Interviewer: The target is an ABM domain-containing protein from Hyphomonadaceae: MHHQRLFQRRGGTRNVLVTFDVKPEYTDALIEAFLDVTPDSRGAPGNIRFDLYQAIEAPNTLVLFERWENVAAHEAHLAQDYNAPVSAVMADALEEPLSPATRILAVDASE

The starting binder is an antibody Fv: VH: QVQLVQSGAEVKKPGSSVKVSCKASGYTFTVYFIHWVRQAPGQGLEWMGWISAHDGDTQYNEKFKGRVTITADKSTSTAYMELSSLRSEDTAVYYCARERSGAWYWGQGTTVTVSS VL: DIQMTQSPSSLSASVGDRVTITCKASQNIGKMLAWYQQKPGKAPKSLISSANRLQSGVPSRFSGSGSGTDFTLTISSLQPEDFATYFCQQRWSTPYTFGQGTKVEIK

The predicted pose of the binder on its target:
Amino acid sequence: MHHQRLFQRRGGTRNVLVTFDVKPEYTDALIEAFLDVTPDSRGAPGNIRFDLYQAIEAPNTLVLFERWENVAAHEAHLAQDYNAPVSAVMADALEEPLSPATRILAVDASE
Amino acid sequence: QVQLVQSGAEVKKPGSSVKVSCKASGYTFTVYFIHWVRQAPGQGLEWMGWISAHDGDTQYNEKFKGRVTITADKSTSTAYMELSSLRSEDTAVYYCARERSGAWYWGQGTTVTVSS
Amino acid sequence: DIQMTQSPSSLSASVGDRVTITCKASQNIGKMLAWYQQKPGKAPKSLISSANRLQSGVPSRFSGSGSGTDFTLTISSLQPEDFATYFCQQRWSTPYTFGQGTKVEIK
Repeated sequence: MHHQRLFQRRGGTRNVLVTFDVKPEYTDALIEAFLDVTPDSRGAPGNIRFDLYQAIEAPNTLVLFERWENVAAHEAHLAQDYNAPVSAVMADALEEPLSPATRILAVDASE
Repeated sequence: QVQLVQSGAEVKKPGSSVKVSCKASGYTFTVYFIHWVRQAPGQGLEWMGWISAHDGDTQYNEKFKGRVTITADKSTSTAYMELSSLRSEDTAVYYCARERSGAWYWGQGTTVTVSS
Repeated sequence: DIQMTQSPSSLSASVGDRVTITCKASQNIGKMLAWYQQKPGKAPKSLISSANRLQSGVPSRFSGSGSGTDFTLTISSLQPEDFATYFCQQRWSTPYTFGQGTKVEIK
């Protein structure tokens, strides 16, 4: 109870970091698919942040940083049909199966 | 340069079926959803369903459940909507639309008239 | 199903007028709202997505605002080509329902 309360209640928001190790021939297509869904992801109820990054020194590594007002908002987003263009490209795009997203605590986030 | 070209107008009897085609060009067909929407004369727009051309996954408006089938043919970049057990109230213009970045790019529409 | 209610159902206006159309969702949809223009005998045309994101090729006299349940489309100075019917659409939850439309007619 105390341990769970400390880690689960601090901050109140759902924040995740997702890393994609992308096959070189799919990197541009996956970036385009993410750019296509970004307006909807940012427009979804409870979205605080939805940002895609490309590693400069490893350009086939992409990182998605998300912030949601709560777990329910994040889960509602994950269930949305607008994610399908990303899912369509992703099916063939990764070097390794996608690892679970890293859940992170907002220690001092500017938004 | 994105184009969605639909099949021609159809006149149908009650109880029959209609299959409307939507030929896509100017983009990667398998990446984006195709939506189907209809508009009865003098009425508003009604969403019927979507298809993912990548894997053939679909979702339908429950109003049409059991009567609508949406399919896609990757080799011809063509989506299809079939509506069965037609009724006079199915008289409408049927549109396909490709969704990208929250914006819909519409086909020209296909008039389907159901009369005895 | 999310109900979308537009106001007004129709309006008469003159070239140069400022026109405001509202759209109300029956539940919170964030900014998951689109606006379309439709002329008689033509397919709808996307004007605005994500409540306020103007589509490419759409004149800057068109603007959208709102979040949650209340949304507005504004035409700052009506032009002859703007006489049409306008629809809002929510894109948050299937079925992706449309408003009933607002017909903008010449006065």

Where do they meet?

Designer: On a mostly helical surface, where target E32, D36, D40 and D81 supply negative charge, and A44, P45, Y82, A84 and P85 offer nonpolar contact. Binder residues carry a VH or VL label, and numbering is sequential along each chain. All structures and binding effects here are computed, and only experiments could confirm them.

Interviewer: Should I prioritize VL R91Y when choosing which binders to make?

Designer: No, predicted binding falls sharply. In the parent, the best design so far, this CDR-L3 arginine forms a salt bridge with target D40. With tyrosine, the binder has no reliable placement, plausibly because a neutral ring cannot balance that acid.

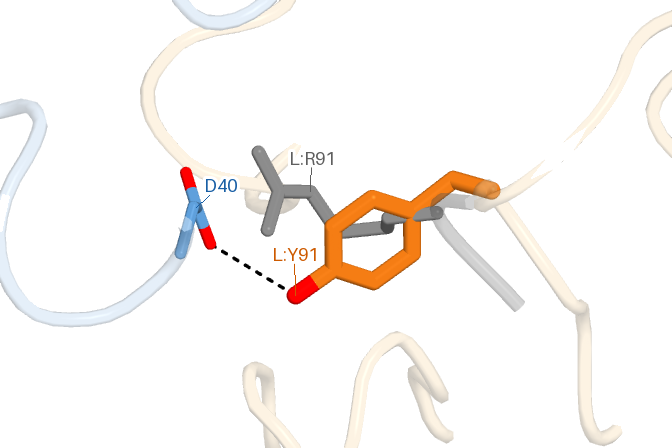
VL R91Y is shown beside target D40, with the old side chain gray, the new one orange and the target blue. The close-ups each come from a single predicted structure, whose polar contacts are dashed; only those that persist from model to model count as bonds in the text.

Interviewer: Should VL R53E be avoided?

Designer: Not necessarily; it is predicted to be about neutral, and the parent stays. The CDR-L2 arginine rests against target P39, while glutamate makes no lasting contact. That contact appears dispensable.

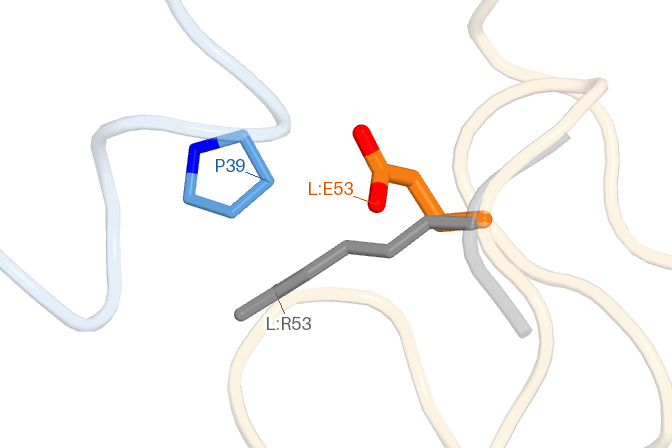
VL R53E is shown with target P39.

Interviewer: Does VH Y32L lose or gain affinity relative to the parent?

Designer: It loses a great deal of predicted affinity. This CDR-H1 tyrosine hydrogen-bonds to target D36 and lies against D36 and P85. Leucine has neither the hydroxyl nor the ring, and with the variant's position uncertain, either loss could be responsible.

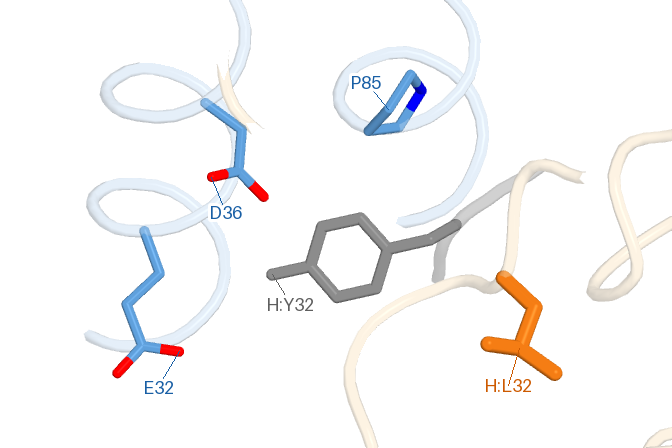
VH Y32L is shown with target E32, D36 and P85.

Interviewer: Does VH Y32M with VH S101G make a better binder?

Designer: No, a far worse one in the prediction, with no dependable bound structure. Methionine cannot reproduce the tyrosine's hydrogen bond to target D36, and glycine removes the side chain of a CDR-H3 serine touching that same acid. Their effects cannot be separated.

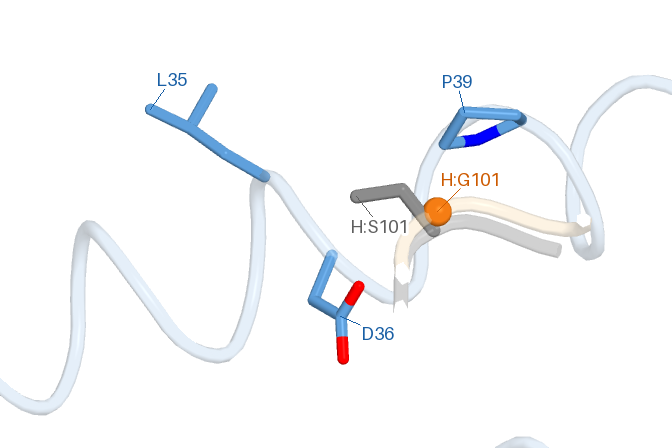
VH S101G is shown with target L35, D36 and P39.

Interviewer: Is VH T30K with VH V31T worth prioritizing?

Designer: No, computed binding falls steeply. The parent's CDR-H1 residues only graze the target, VH T30 at A88 and VH V31 at P85 and A88. The variant cannot be placed reliably, and such faint contacts do not explain so large a loss.

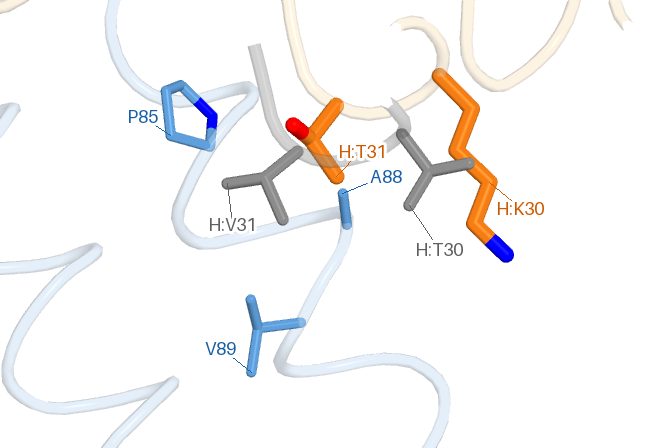
VH T30K and V31T are shown with target P85, A88 and V89.

Interviewer: Should I avoid VH R100Y with VH G102P?

Designer: Yes, predicted binding drops heavily, and no clear binding position emerges. In CDR-H3, VH R100 forms salt bridges with target E32 and D36, while VH G102 brushes target D36 and D40. Tyrosine removes the charge and proline restricts the backbone; either could unsettle the loop.

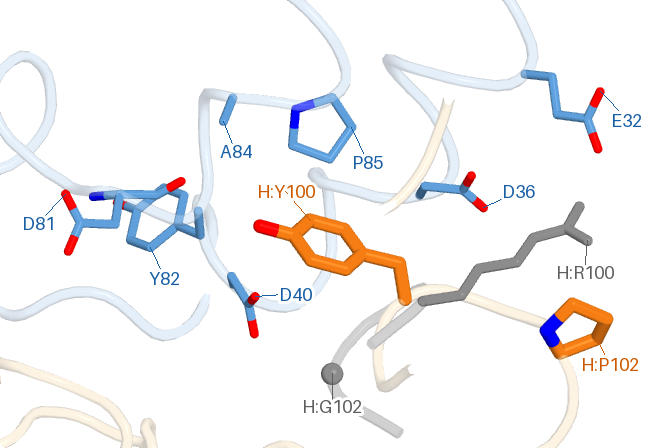
VH R100Y and G102P are overlaid on the parent's pose, near target E32, D36 and D40.

Interviewer: Does VL M32A with VL W92L gain or lose affinity?

Designer: It loses heavily in the prediction. VL M32 lies against target D40, G43, A44 and Y82, and VL W92 covers target A44, P45, A76, Q80 and Y82. Shrinking both probably leaves this patch poorly filled, though the variant's structure is too uncertain to show it.

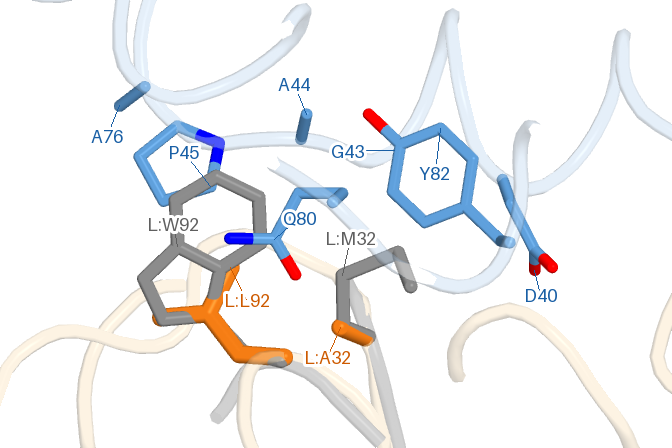
VL M32A and W92L are overlaid on the parent's pose, near target G43, A44, P45, Q80 and Y82.

Interviewer: Does VH E99Q improve the binder?

Designer: Yes, it is predicted to, and it becomes the parent. The CDR-H3 glutamate sits close to target D40, negative beside negative. Glutamine is similar in size but neutral, and hydrogen-bonds to D40, so a likely repulsion becomes an attraction. VL Y96 also gains packing against target D81.

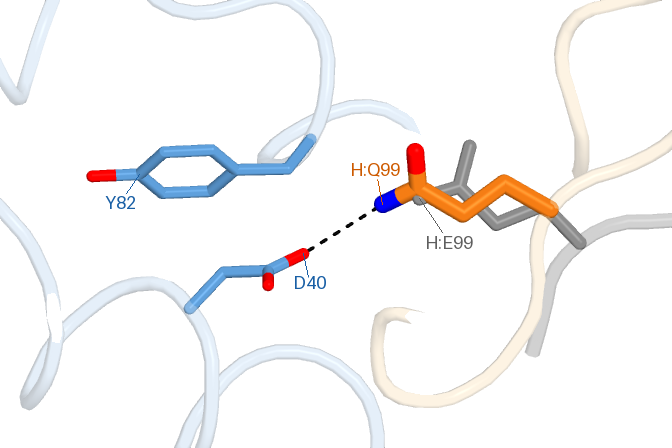
VH E99Q is shown with target D40 and Y82.

Interviewer: On this parent, should I prioritize VH Y32L with VL K31N?

Designer: No, expected binding falls sharply, and the placement is unreliable. The VH tyrosine's hydrogen bond to target D36 is again removed. VL K31 touches target G43 and bonds to it backbone to backbone, which asparagine could in principle preserve. VH Y32L fares badly alone, so this step says little about VL K31N.

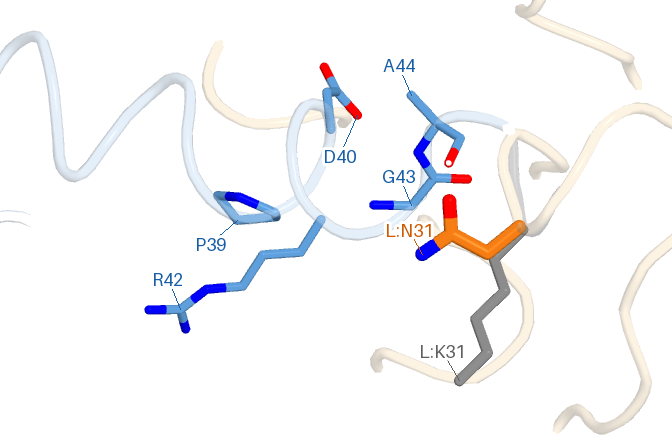
VL K31N is overlaid on the parent's pose, near target P39, D40, R42, G43 and A44.

Interviewer: Should VH H35L with VL I29T be avoided?

Designer: Yes, modelled binding drops. VH H35 lightly touches target D81, whereas leucine has no consistent contact. VL residue 29 skims target G43 and P45 either way. Losing a polar neighbor of D81 or changing the support of CDR-L1 might matter, but the contacts leave the cause open.

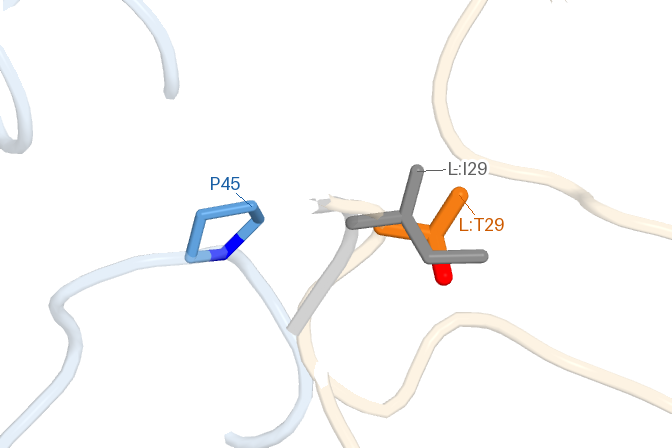
VL I29T is shown with target P45.

Interviewer: Does VL W92Y lose or gain affinity?

Designer: It loses much of its predicted affinity. Tyrosine keeps the backbone hydrogen bond to target Q80 and still meets P45 and Q80, but gives up A44 and A76. The salt bridge from VL R91 to target D40 also disappears. This patch seems to need tryptophan's broader ring system.

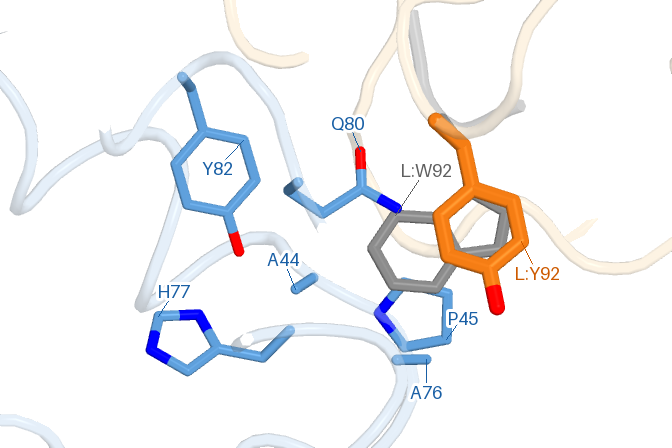
VL W92Y is shown with target A44, P45, A76, H77, Q80 and Y82.

Interviewer: Does VL I29L with VL Y96K make a better binder?

Designer: Yes, the prediction improves, and both substitutions carry forward. At VL 96 in CDR-L3, tyrosine's hydrogen bond and packing with target D81 give way to a lysine salt bridge. VL residue 29 still only skims target G43 and P45. The charge pairing is the likelier cause, although this step does not isolate it.

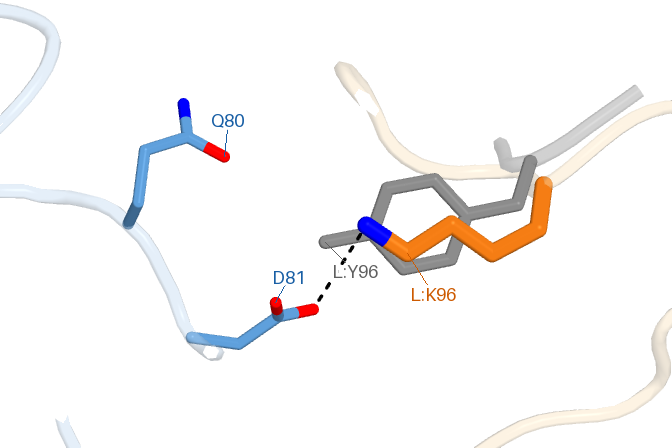
VL Y96K is shown with target Q80 and D81.

Interviewer: Does VL G30L deserve priority?

Designer: No, computed binding falls far below the parent's, with no trustworthy placement. This CDR-L1 glycine just reaches target G43, A44 and P45. Leucine may crowd that approach, or disfavor a backbone shape that glycine allows.

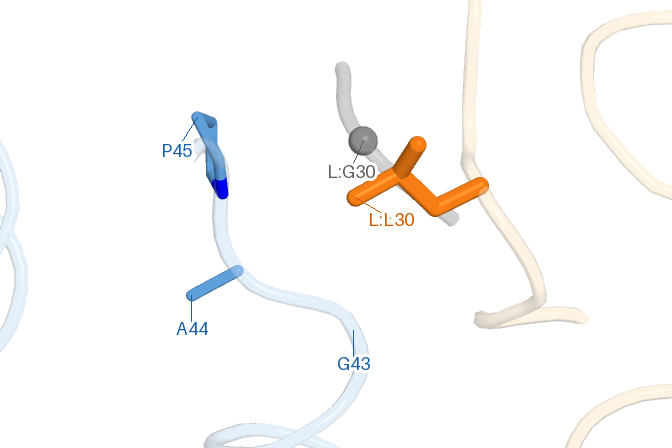
VL G30L is shown with target G43, A44 and P45.

Interviewer: Should I avoid VL M32N with VL S50R?

Designer: Yes, predicted binding drops steeply, and the complex is poorly defined. Short, polar asparagine replaces the methionine lying across target D40, G43, A44 and Y82. In CDR-L2, bulky arginine replaces a serine that grazes target P39 and D40. Lost packing or crowding could outweigh any attraction to the acid.

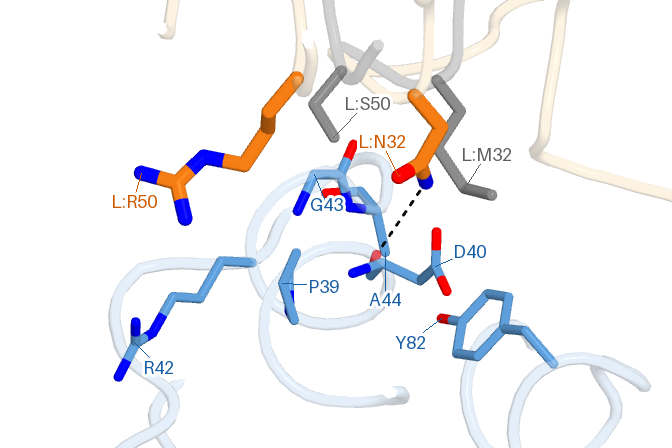
VL M32N and S50R are shown with target P39, D40, G43, A44 and Y82.

Interviewer: Is affinity gained or lost with VH Q99D and VL G30P?

Designer: Lost, by a wide predicted margin. Aspartate gives up glutamine's hydrogen bond to target D40 and restores negative charge. Proline settles against target P45, but neighboring VL K31 loses its backbone bond and packing with target G43.

Around target D36, VH S101 loses a backbone hydrogen bond, while VH Y32 gains a hydrogen bond and VH R100 gains packing and a salt bridge. Those gains apparently fail to compensate, and either substitution could be responsible.

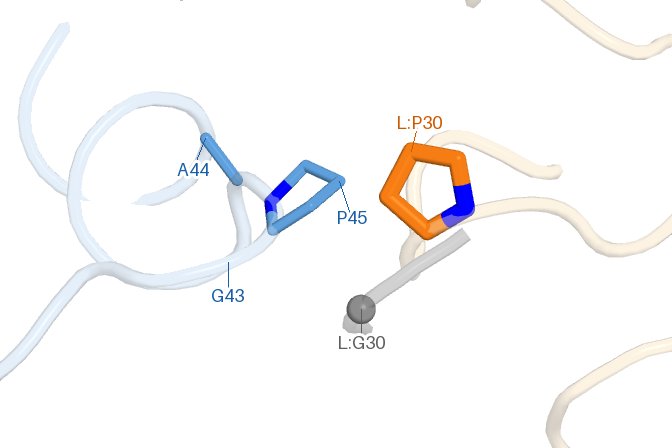
VL G30P is shown with target G43, A44 and P45.

Interviewer: Does VH F33L with VL L29I improve the binder?

Designer: Yes, predicted binding improves, and this becomes the parent. Leucine at VH 33 in CDR-H1 rests on target D81 and A84, just as phenylalanine does. VL 29 returns to its starting isoleucine, still skimming target G43 and P45. The smaller VH side chain may fit more easily, but the unchanged contacts cannot assign the gain to either substitution.

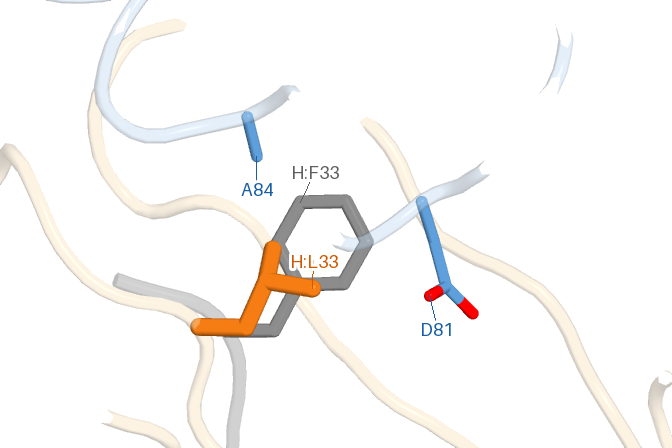
VH F33L is shown with target D81 and A84.

Interviewer: Should I prioritize VL I29Q?

Designer: There is no particular reason to; expected binding is about the same, so the parent stays. Glutamine brushes target G43 and P45 as isoleucine does, and VL M32 loses contact with target A44 at little apparent cost. VL 29 seems able to accept a polar side chain.

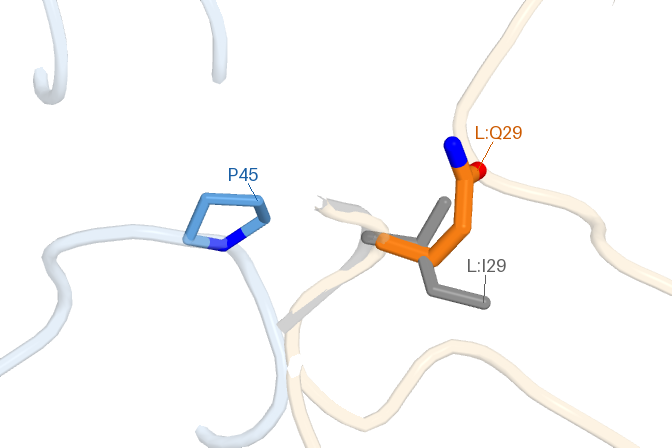
VL I29Q is shown with target P45.

Interviewer: Which design comes out best overall?

Designer: The one carrying VH F33L, VH E99Q and VL Y96K: VH: QVQLVQSGAEVKKPGSSVKVSCKASGYTFTVYLIHWVRQAPGQGLEWMGWISAHDGDTQYNEKFKGRVTITADKSTSTAYMELSSLRSEDTAVYYCARQRSGAWYWGQGTTVTVSS VL: DIQMTQSPSSLSASVGDRVTITCKASQNIGKMLAWYQQKPGKAPKSLISSANRLQSGVPSRFSGSGSGTDFTLTISSLQPEDFATYFCQQRWSTPKTFGQGTKVEIK

It is predicted to bind far better than the starting design, and its interface is modelled with confidence.

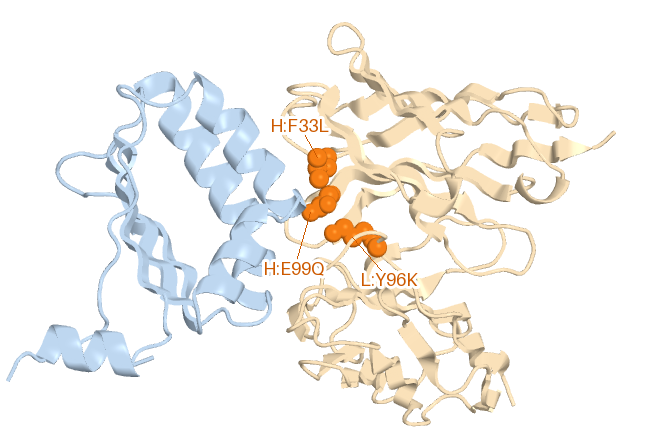
The final complex shows the target in pale blue and the binder in pale orange, with VH L33, VH Q99 and VL K96 as orange spheres.

Interviewer: What does this target want from a binder?

Designer: The predictions favor suitable partners for its acids. Target D81 takes a salt bridge from lysine at VL 96, a hydrogen bond from VH W50 and packing from leucine at VH 33. Near target D40, neutral glutamine is favored over an acid at VH 99. Target D36 takes hydrogen bonds from VH S101, while tyrosine at VH 32 spans target D36 and P85.

They also favor broad coverage around target A44 and P45: tryptophan at VL 92, probably methionine at VL 32, and glycine at VL 30, beside the backbone bond from VL K31 to target G43.

They argue against shrinking those packing residues, adding bulk at VL 30 or making VH 32 aliphatic. Keeping VL R91 and, less certainly, VH R100 also looks prudent, although neither they nor VH Q99 show a steady target contact in the final model. VL 53 and VL 29 appear to leave the most room for variation.